The surface covered by this 83-residue helical minibinder was a stretch of β-strands and neighboring loops, with a mix of aromatic, aliphatic and polar side chains. It belonged to a surface layer protein A domain-containing protein from Companilactobacillus, of which the sequence shown may be a single domain. All structures and outcomes here were computed predictions, and none was measured in a laboratory.

Target sequence: MKKFVRLVLVSALALISFESFSQTVHAAGASDNDYVHTFKTTKLYAMKPETSNDWTPEFTEVTDRALSANTDWYTDGFRHAPEQLRGYHRVATNEWVKAEDIIYVENPDIKYPTEVDGPLYSFDFNSYKGKELNKTLPSGNWVIGSTVSLPDHTGFMQVGDNEWLKTFGEG

Starting binder: MSEEEILNKEVSEEIQERALELLEELSKHPDPSQEEGISELLFVAQGAKGKSKREVIDALKEIGNGDFLLLRYVKKLIEVVRE

Predicted complex (target, then binder):
Amino acid sequence: MKKFVRLVLVSALALISFESFSQTVHAAGASDNDYVHTFKTTKLYAMKPETSNDWTPEFTEVTDRALSANTDWYTDGFRHAPEQLRGYHRVATNEWVKAEDIIYVENPDIKYPTEVDGPLYSFDFNSYKGKELNKTLPSGNWVIGSTVSLPDHTGFMQVGDNEWLKTFGEG
Amino acid sequence: MSEEEILNKEVSEEIQERALELLEELSKHPDPSQEEGISELLFVAQGAKGKSKREVIDALKEIGNGDFLLLRYVKKLIEVVRE
């Protein structure tokens, strides 16, 4: 089940008079909150309300606004769509971004130790790039922290203080 | 056949059926924390026929990157889809 991070943020914004903000999000980094990071001006989409209860709802492009490049947006919802099987992340009331257009950072509510091993990477949250550490995580039960998913499907899973395992991707 | 040629091919009914069979086998004894992620994998597998292999694999990778406990399922499913 997805976290309710966006609901908390919406509540906080409502208390401070949301209309005074034009575009702003707090960068969470490796934080407790799920978020998306934009690296370019990013298109918004709206779910067609008549399809909201469908297995895979339909979305249309929002043409009069977009997210600014290099901004962070909390996210609290995700849906697959027939025309975009990879899916959409919700960043505000009926405002969604394509998974392929952004970097997704997940901070799971419940963390389970699991048996993992592999080459370790550092990850730079300013550039969103991993770098091999020439170290290997020994096989054992490790708690997984944050995860990162890039537009090219390169993925990272945190296993220590700036130590990550790569899931997919060439580079 | 090049990687681009493989990924541009459509997922056949046979490949879809094999993906669903694999997912059913992998989920016989699910950890409770995996139920939502397994449902997402089912969504992708059930909708796979007629999609390009790239579309399906991209969706599987997105699920795997967001849910470490499913990563082994995702990797096996990707190998089936690439066939």

At the start, binder helix 3 lay against target W55 and H80. Helix 4 ran from target L85 and R86 to S149, H153 and T167, and helix 5 covered target T114, M157 and F168. Each step made two swaps in the baseline, the best design up to that point, and was compared with it.

## Step 1: G66->M and L69->R

Binder G66, in helix 4, only grazed target E106 and T147, while L69 in helix 5 rested on target T114. The variant was a better predicted binder and became the baseline. M66 reached target F78, H89 and Y104, and R69 lay against target Y112. Methionine probably filled space beside the aromatic rings that glycine had left empty, although the arginine may have contributed too.

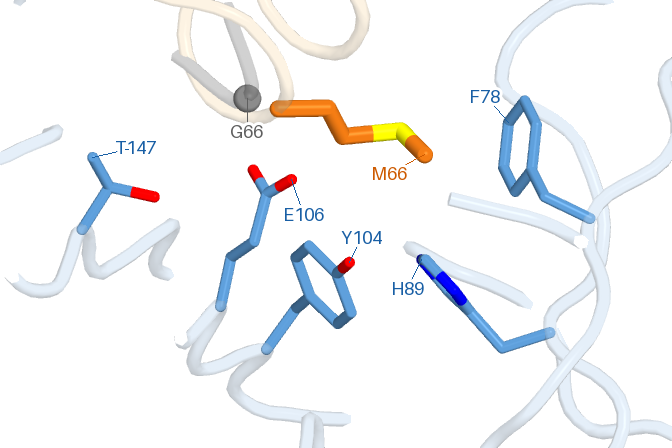
G66->M near target F78, H89, Y104, E106 and T147, with the old residue in gray, the new one in orange and the target residues in blue. Throughout, dashed lines are the polar contacts of just the one model drawn; a bond that most other predictions lack is treated as absent in the text.

## Step 2: V44->A and N65->S

V44 in binder helix 3 had only marginal contact with target H80 and L85. N65 in helix 4 hydrogen-bonded to target T147, S149 and T167 and leaned on F168. This pair was predicted to be severely damaging and was discarded. The binder could no longer be placed with confidence, so there were no new contacts to read. Serine may have been too small to fill the site, or shrinking V44 may have loosened the binder's own packing.

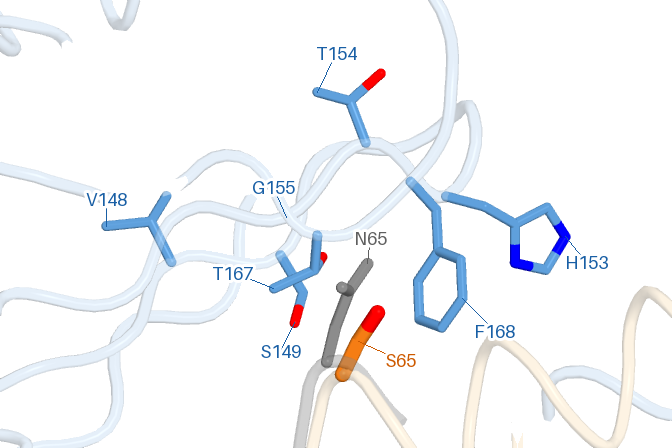
N65->S among target S149, H153, G155, T167 and F168.

## Step 3: K51->S and K61->M

From a binder loop, K51 hydrogen-bonded to the backbone of target P82 and lay on L85. K61 in helix 4 sat against target H153 and F168. The result ranked lower and was not kept. M61 retained both partners, but S51 made no lasting contact, and binder E62 and N65 each lost a hydrogen bond to the target. Serine was probably too short to reach P82, though removing the charge at 61 could also have mattered.

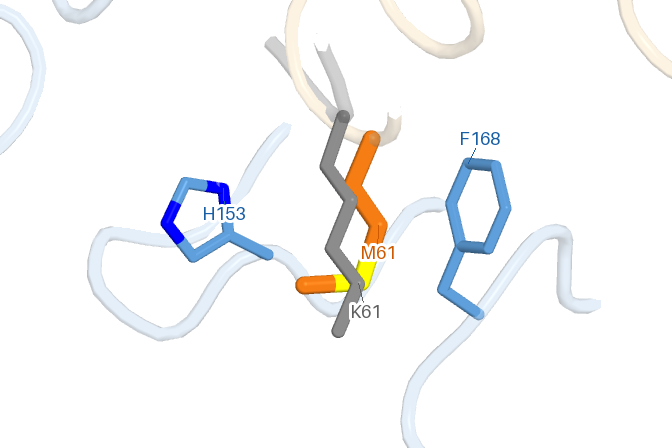
K61->M beside target H153 and F168.

## Step 4: E40->N and F68->P

Binder E40, in helix 3, formed a hydrogen bond with target H80, and F68 in helix 5 covered target T114, I144 and M157. The new design was expected to be a stronger binder, and both swaps were carried forward. N40 packed against H80, while P68 kept I144 and M157 and added target T147. Binder R69 now reached T114. Proline often fits near the start of a helix, and here it may have stiffened the backbone while supplying a compact nonpolar surface.

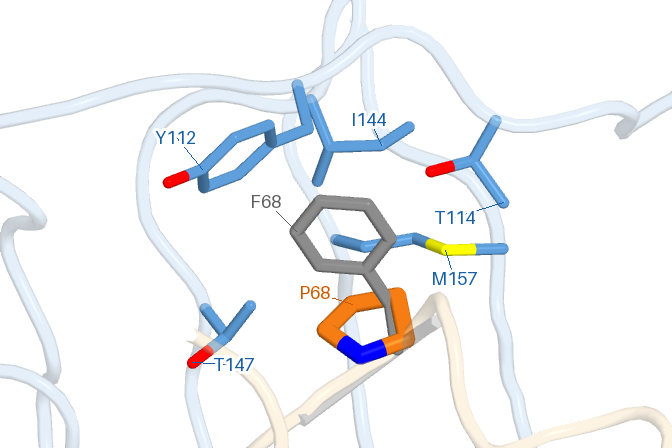
F68->P with target Y112, T114, I144, T147 and M157.

## Step 5: N40->E and R69->Q

Binder N40 had been touching target H80, and R69 spanned target Y112 and T114. These swaps were predicted to be tolerated, with no real gain, so the baseline stayed. E40 recovered its hydrogen bond to H80 and also met target F78, while Q69 kept only Y112. Unless the two effects cancelled, position 69 did not need a positive charge, and the gain in step 4 probably owed more to the proline than to N40.

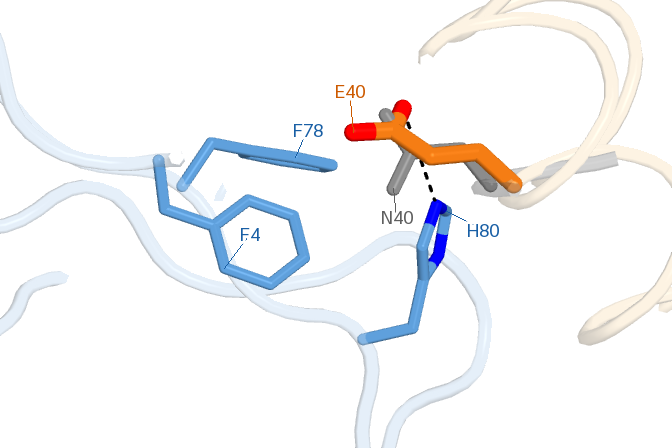
N40->E next to target F4, F78 and H80.

## Step 6: F43->M and M66->E

F43 in binder helix 3 nestled among target W55, T56, H80, A81 and L85, and M66 lay on target F78, H89 and Y104. Together the swaps were computed to be highly unfavorable, and they were dropped. M43 held on to just W55 and H80, and E66 to just Y104. Binder I63 also came away from H80. Losing a broad ring at one site and putting a carboxylate among aromatics at the other were both plausible causes.

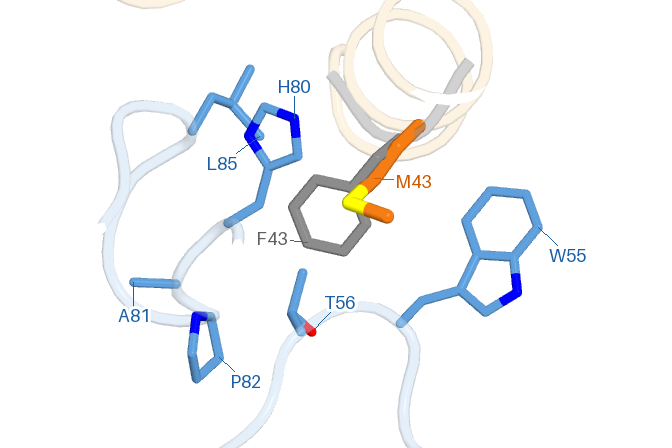
F43->M amid target W55, T56, H80, A81, P82 and L85.

## Step 7: R69->K and V74->I

Both positions were in binder helix 5, with R69 on target Y112 and T114 and V74 on target F168. The variant ranked about level with the baseline and did not replace it. K69 stayed on Y112 alone, and I74 only brushed F168. Binder E62 and N65 regained hydrogen bonds to target S149, as they had in step 5. Lysine, like glutamine, seemed an adequate long polar partner for the tyrosine ring.

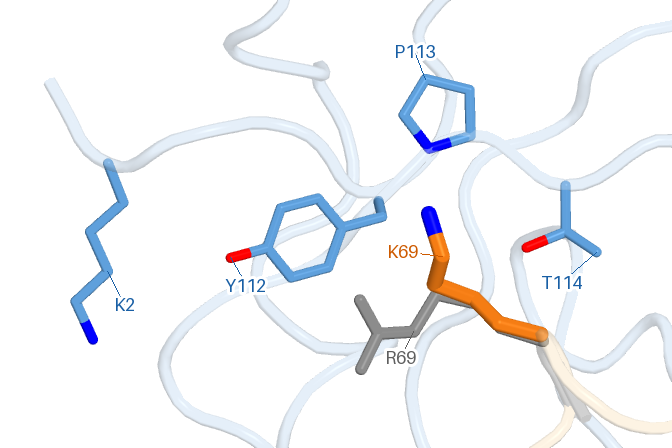
R69->K near target K2, Y112, P113 and T114.

## Step 8: L42->A and F43->L

In binder helix 3, L42 skimmed target W55, while its neighbor F43 occupied the patch formed by target W55, T56, H80, A81 and L85. The outcome was a poorer predicted binder, which was set aside. A42 had no consistent contact, and L43 kept W55, T56 and H80 but missed A81 and L85. Leucine apparently could not span the patch as phenylalanine did, although the loss of L42 may have added to the cost.

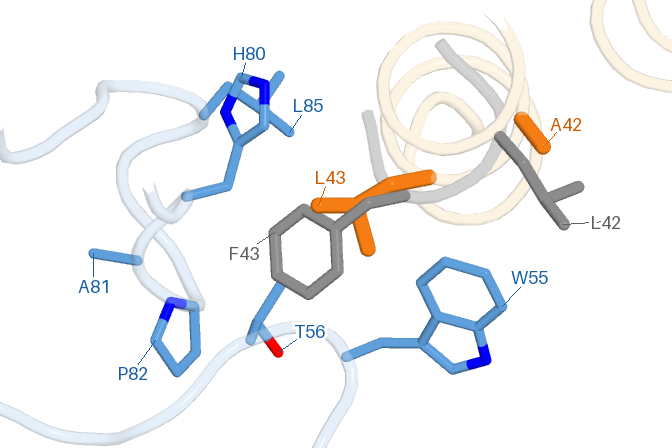
F43->L and L42->A facing target W55, T56, H80, A81, P82 and L85.

## Step 9: K61->I and K75->M

Binder K61 in helix 4 and K75 in helix 5 both lay against target F168. Replacing them was computed to be unfavorable, and the lysines were retained. I61 and M75 still touched F168, and I61 also met target H153, but binder I78 lost contact with F168. The contacts explained little of the decline. Lysine offers a nonpolar stem to a ring while its charged tip stays in water, which may have suited this site better than a wholly nonpolar side chain.

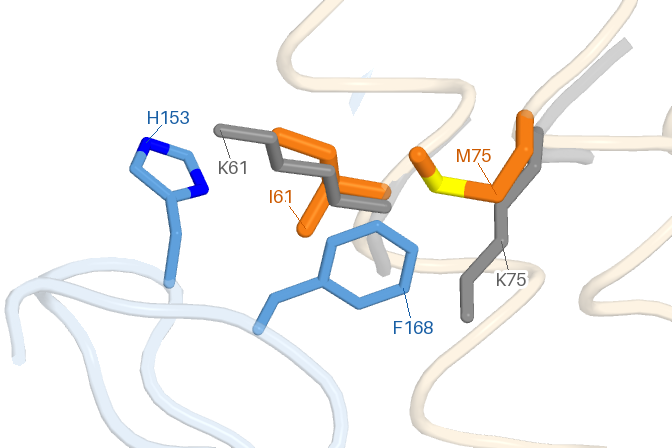
K61->I and K75->M around target H153 and F168.

## Step 10: A59->S and R69->K

A59 in binder helix 4 pressed on target L85, and R69 lay across target Y112 and T114. This variant was expected to be a much weaker binder and went no further. S59 still touched L85 and added a hydrogen bond to the backbone of target R86, while K69 kept Y112. Since the same lysine had been tolerated in step 7, suspicion fell on the serine. Burying a hydroxyl beside leucine may have cost more than the new bond returned.

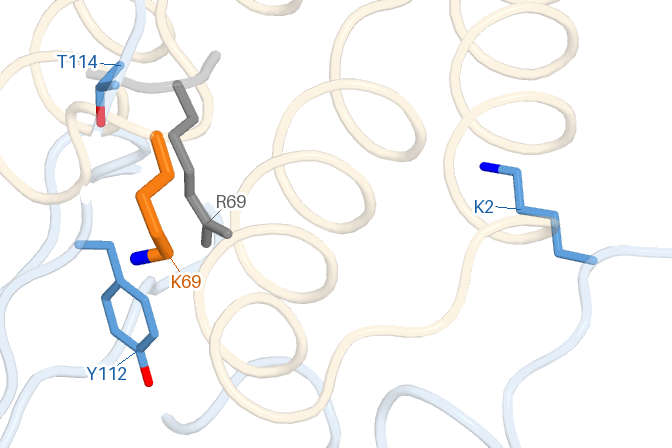
R69->K alongside target K2, Y112 and T114.

## Step 11: G47->H and E62->L

Binder G47, in helix 3, hardly reached target L85, whereas E62 in helix 4 lay against target R86 and formed a salt bridge with it. The pair was predicted to be advantageous and entered the baseline. The binder shifted on the target, bringing H47 onto target W55 and L85, and L62 onto target F78 and A99. The salt bridge was gone, as was the hydrogen bond from binder D58 to target H153. New packing at one or both positions presumably outweighed those polar losses.

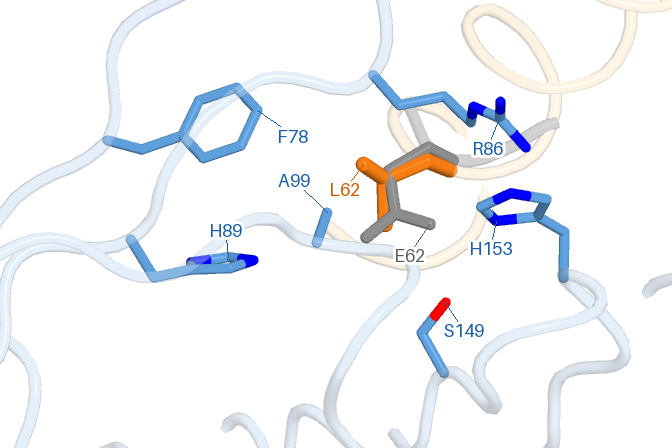
E62->L with target F78, R86, H89, A99, S149 and H153.

## Step 12: E55->K and R69->V

E55 in binder helix 4 was at the fringe of target L85, and R69 rested on target Y112. The design ranked far lower and was abandoned. No reliable placement emerged, leaving the cause uncertain. Valine is short and a poor helix former, unlike the glutamine and lysine tolerated at 69. Reversing the charge at 55 could equally have upset the nearby binder lysines or been repelled by target R86.

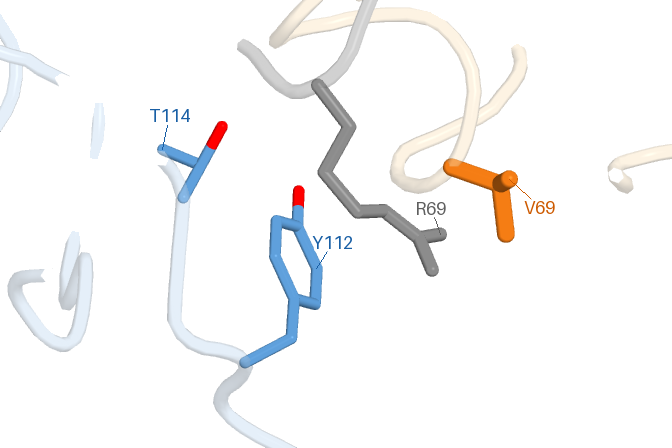
R69->V near target Y112 and T114, with the variant laid onto the earlier design's pose.

## Step 13: N65->T and Y73->D

Binder N65 made hydrogen bonds to target T147, S149, T167 and the backbone of H153, and it also touched F168. Y73 in helix 5 had no persistent contact with the target. The swaps gave a better predicted binder, which took over as the baseline. T65 kept the bond to T167 and packed against it and target G155. D73 stayed off the target, but its neighbor R72 gained a salt bridge to target E115.

Asparagine's wider hydrogen-bond network was thus dispensable. Threonine's methyl group may have given a snug fit that the serine of step 2 lacked, though an indirect effect of D73 could not be excluded.

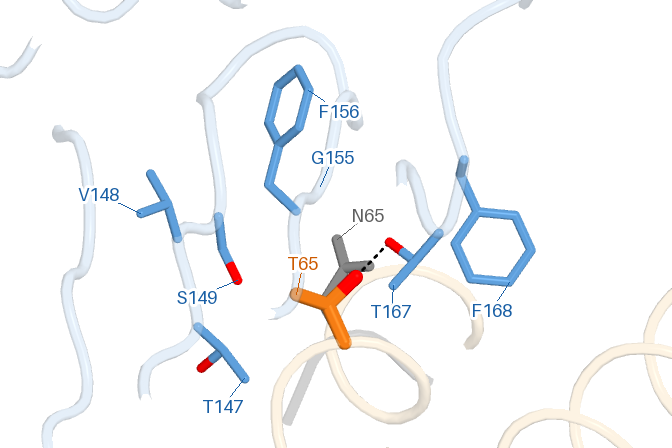
N65->T among target T147, S149, G155, T167 and F168.

## Step 14: E13->L and K75->H

E13 in binder helix 2 made no regular contact with the target, and K75 lay on target F168. This combination was predicted to be very damaging and was rejected. The binder had no dependable position from which to read contacts. Histidine lacks lysine's reach and steady charge, which would fit the decline seen when methionine stood there in step 9. Leucine at 13 might instead have disturbed the binder's fold.

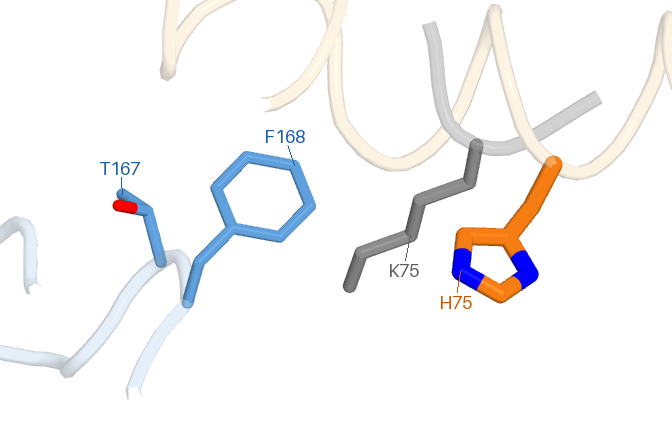
K75->H by target T167 and F168, with the variant superimposed on the earlier design's pose.

## Step 15: E21->Y and F43->I

Binder E21, in helix 2, did not engage the target, while F43 contacted target W55, T56, H80, A81, P82 and L85. A weaker binder was expected from this variant, so the baseline stood. Y21 likewise stayed clear of the target. I43 reached only W55 and H80, and binder Q46 lost its hydrogen bond to W55. As with methionine and leucine, incomplete coverage of the patch was the likeliest explanation.

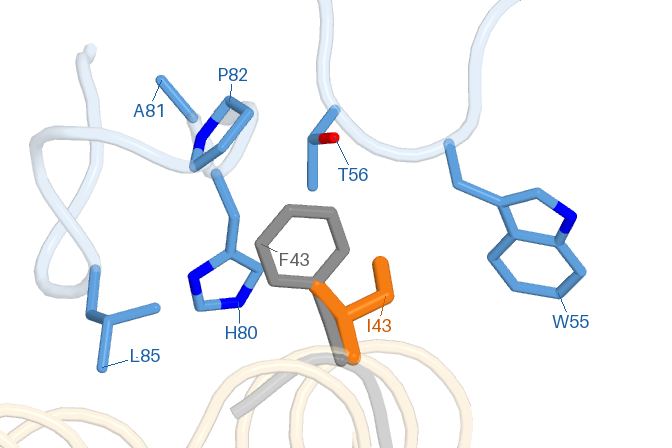
F43->I against target W55, T56, H80, A81, P82 and L85.

## The resulting design

The best design overall came from step 13 and carried E40->N, G47->H, E62->L, N65->T, G66->M, F68->P, L69->R and Y73->D. It ranked far higher than the starting binder, and its interface was predicted with confidence.

Final binder: MSEEEILNKEVSEEIQERALELLEELSKHPDPSQEEGISNLLFVAQHAKGKSKREVIDALKLIGTMDPRLLRDVKKLIEVVRE

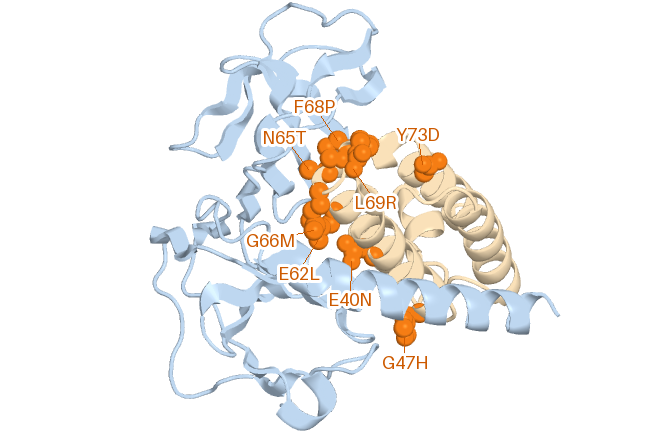
The whole final complex, with the target in pale blue, the binder in pale orange and the side chains that differ from the start as orange spheres.

## What the predictions favored

Because swaps came in pairs, these preferences were inferences. The most consistent was for phenylalanine at binder position 43, spread over the target patch around W55, H80 and L85. Every variant with an aliphatic replacement covered less of it and ranked lower.

Along binder helix 4, the predictions favored close nonpolar packing: alanine at 59 against target L85, leucine at 62 by target F78 and R86, and methionine at 66 on target F78 and Y104. Threonine at 65 combined packing with a hydrogen bond to target T167. In helix 5, proline at 68 suited target I144, T147 and M157, and a long polar side chain at 69 suited target Y112. Binder L71 and I78 also lay on target F168, and R72 paired with target E115, but none of these was varied.

The predictions favored keeping binder K61 and K75 beside target F168, and K51 within reach of the target P82 backbone. Swaps to avoid, judging by the lower-ranked variants, included serine at 59 or 65, glutamate at 66, valine at 69 and removal of those lysines. Filling space against the target's aromatic and aliphatic side chains appeared to matter more than adding hydrogen bonds.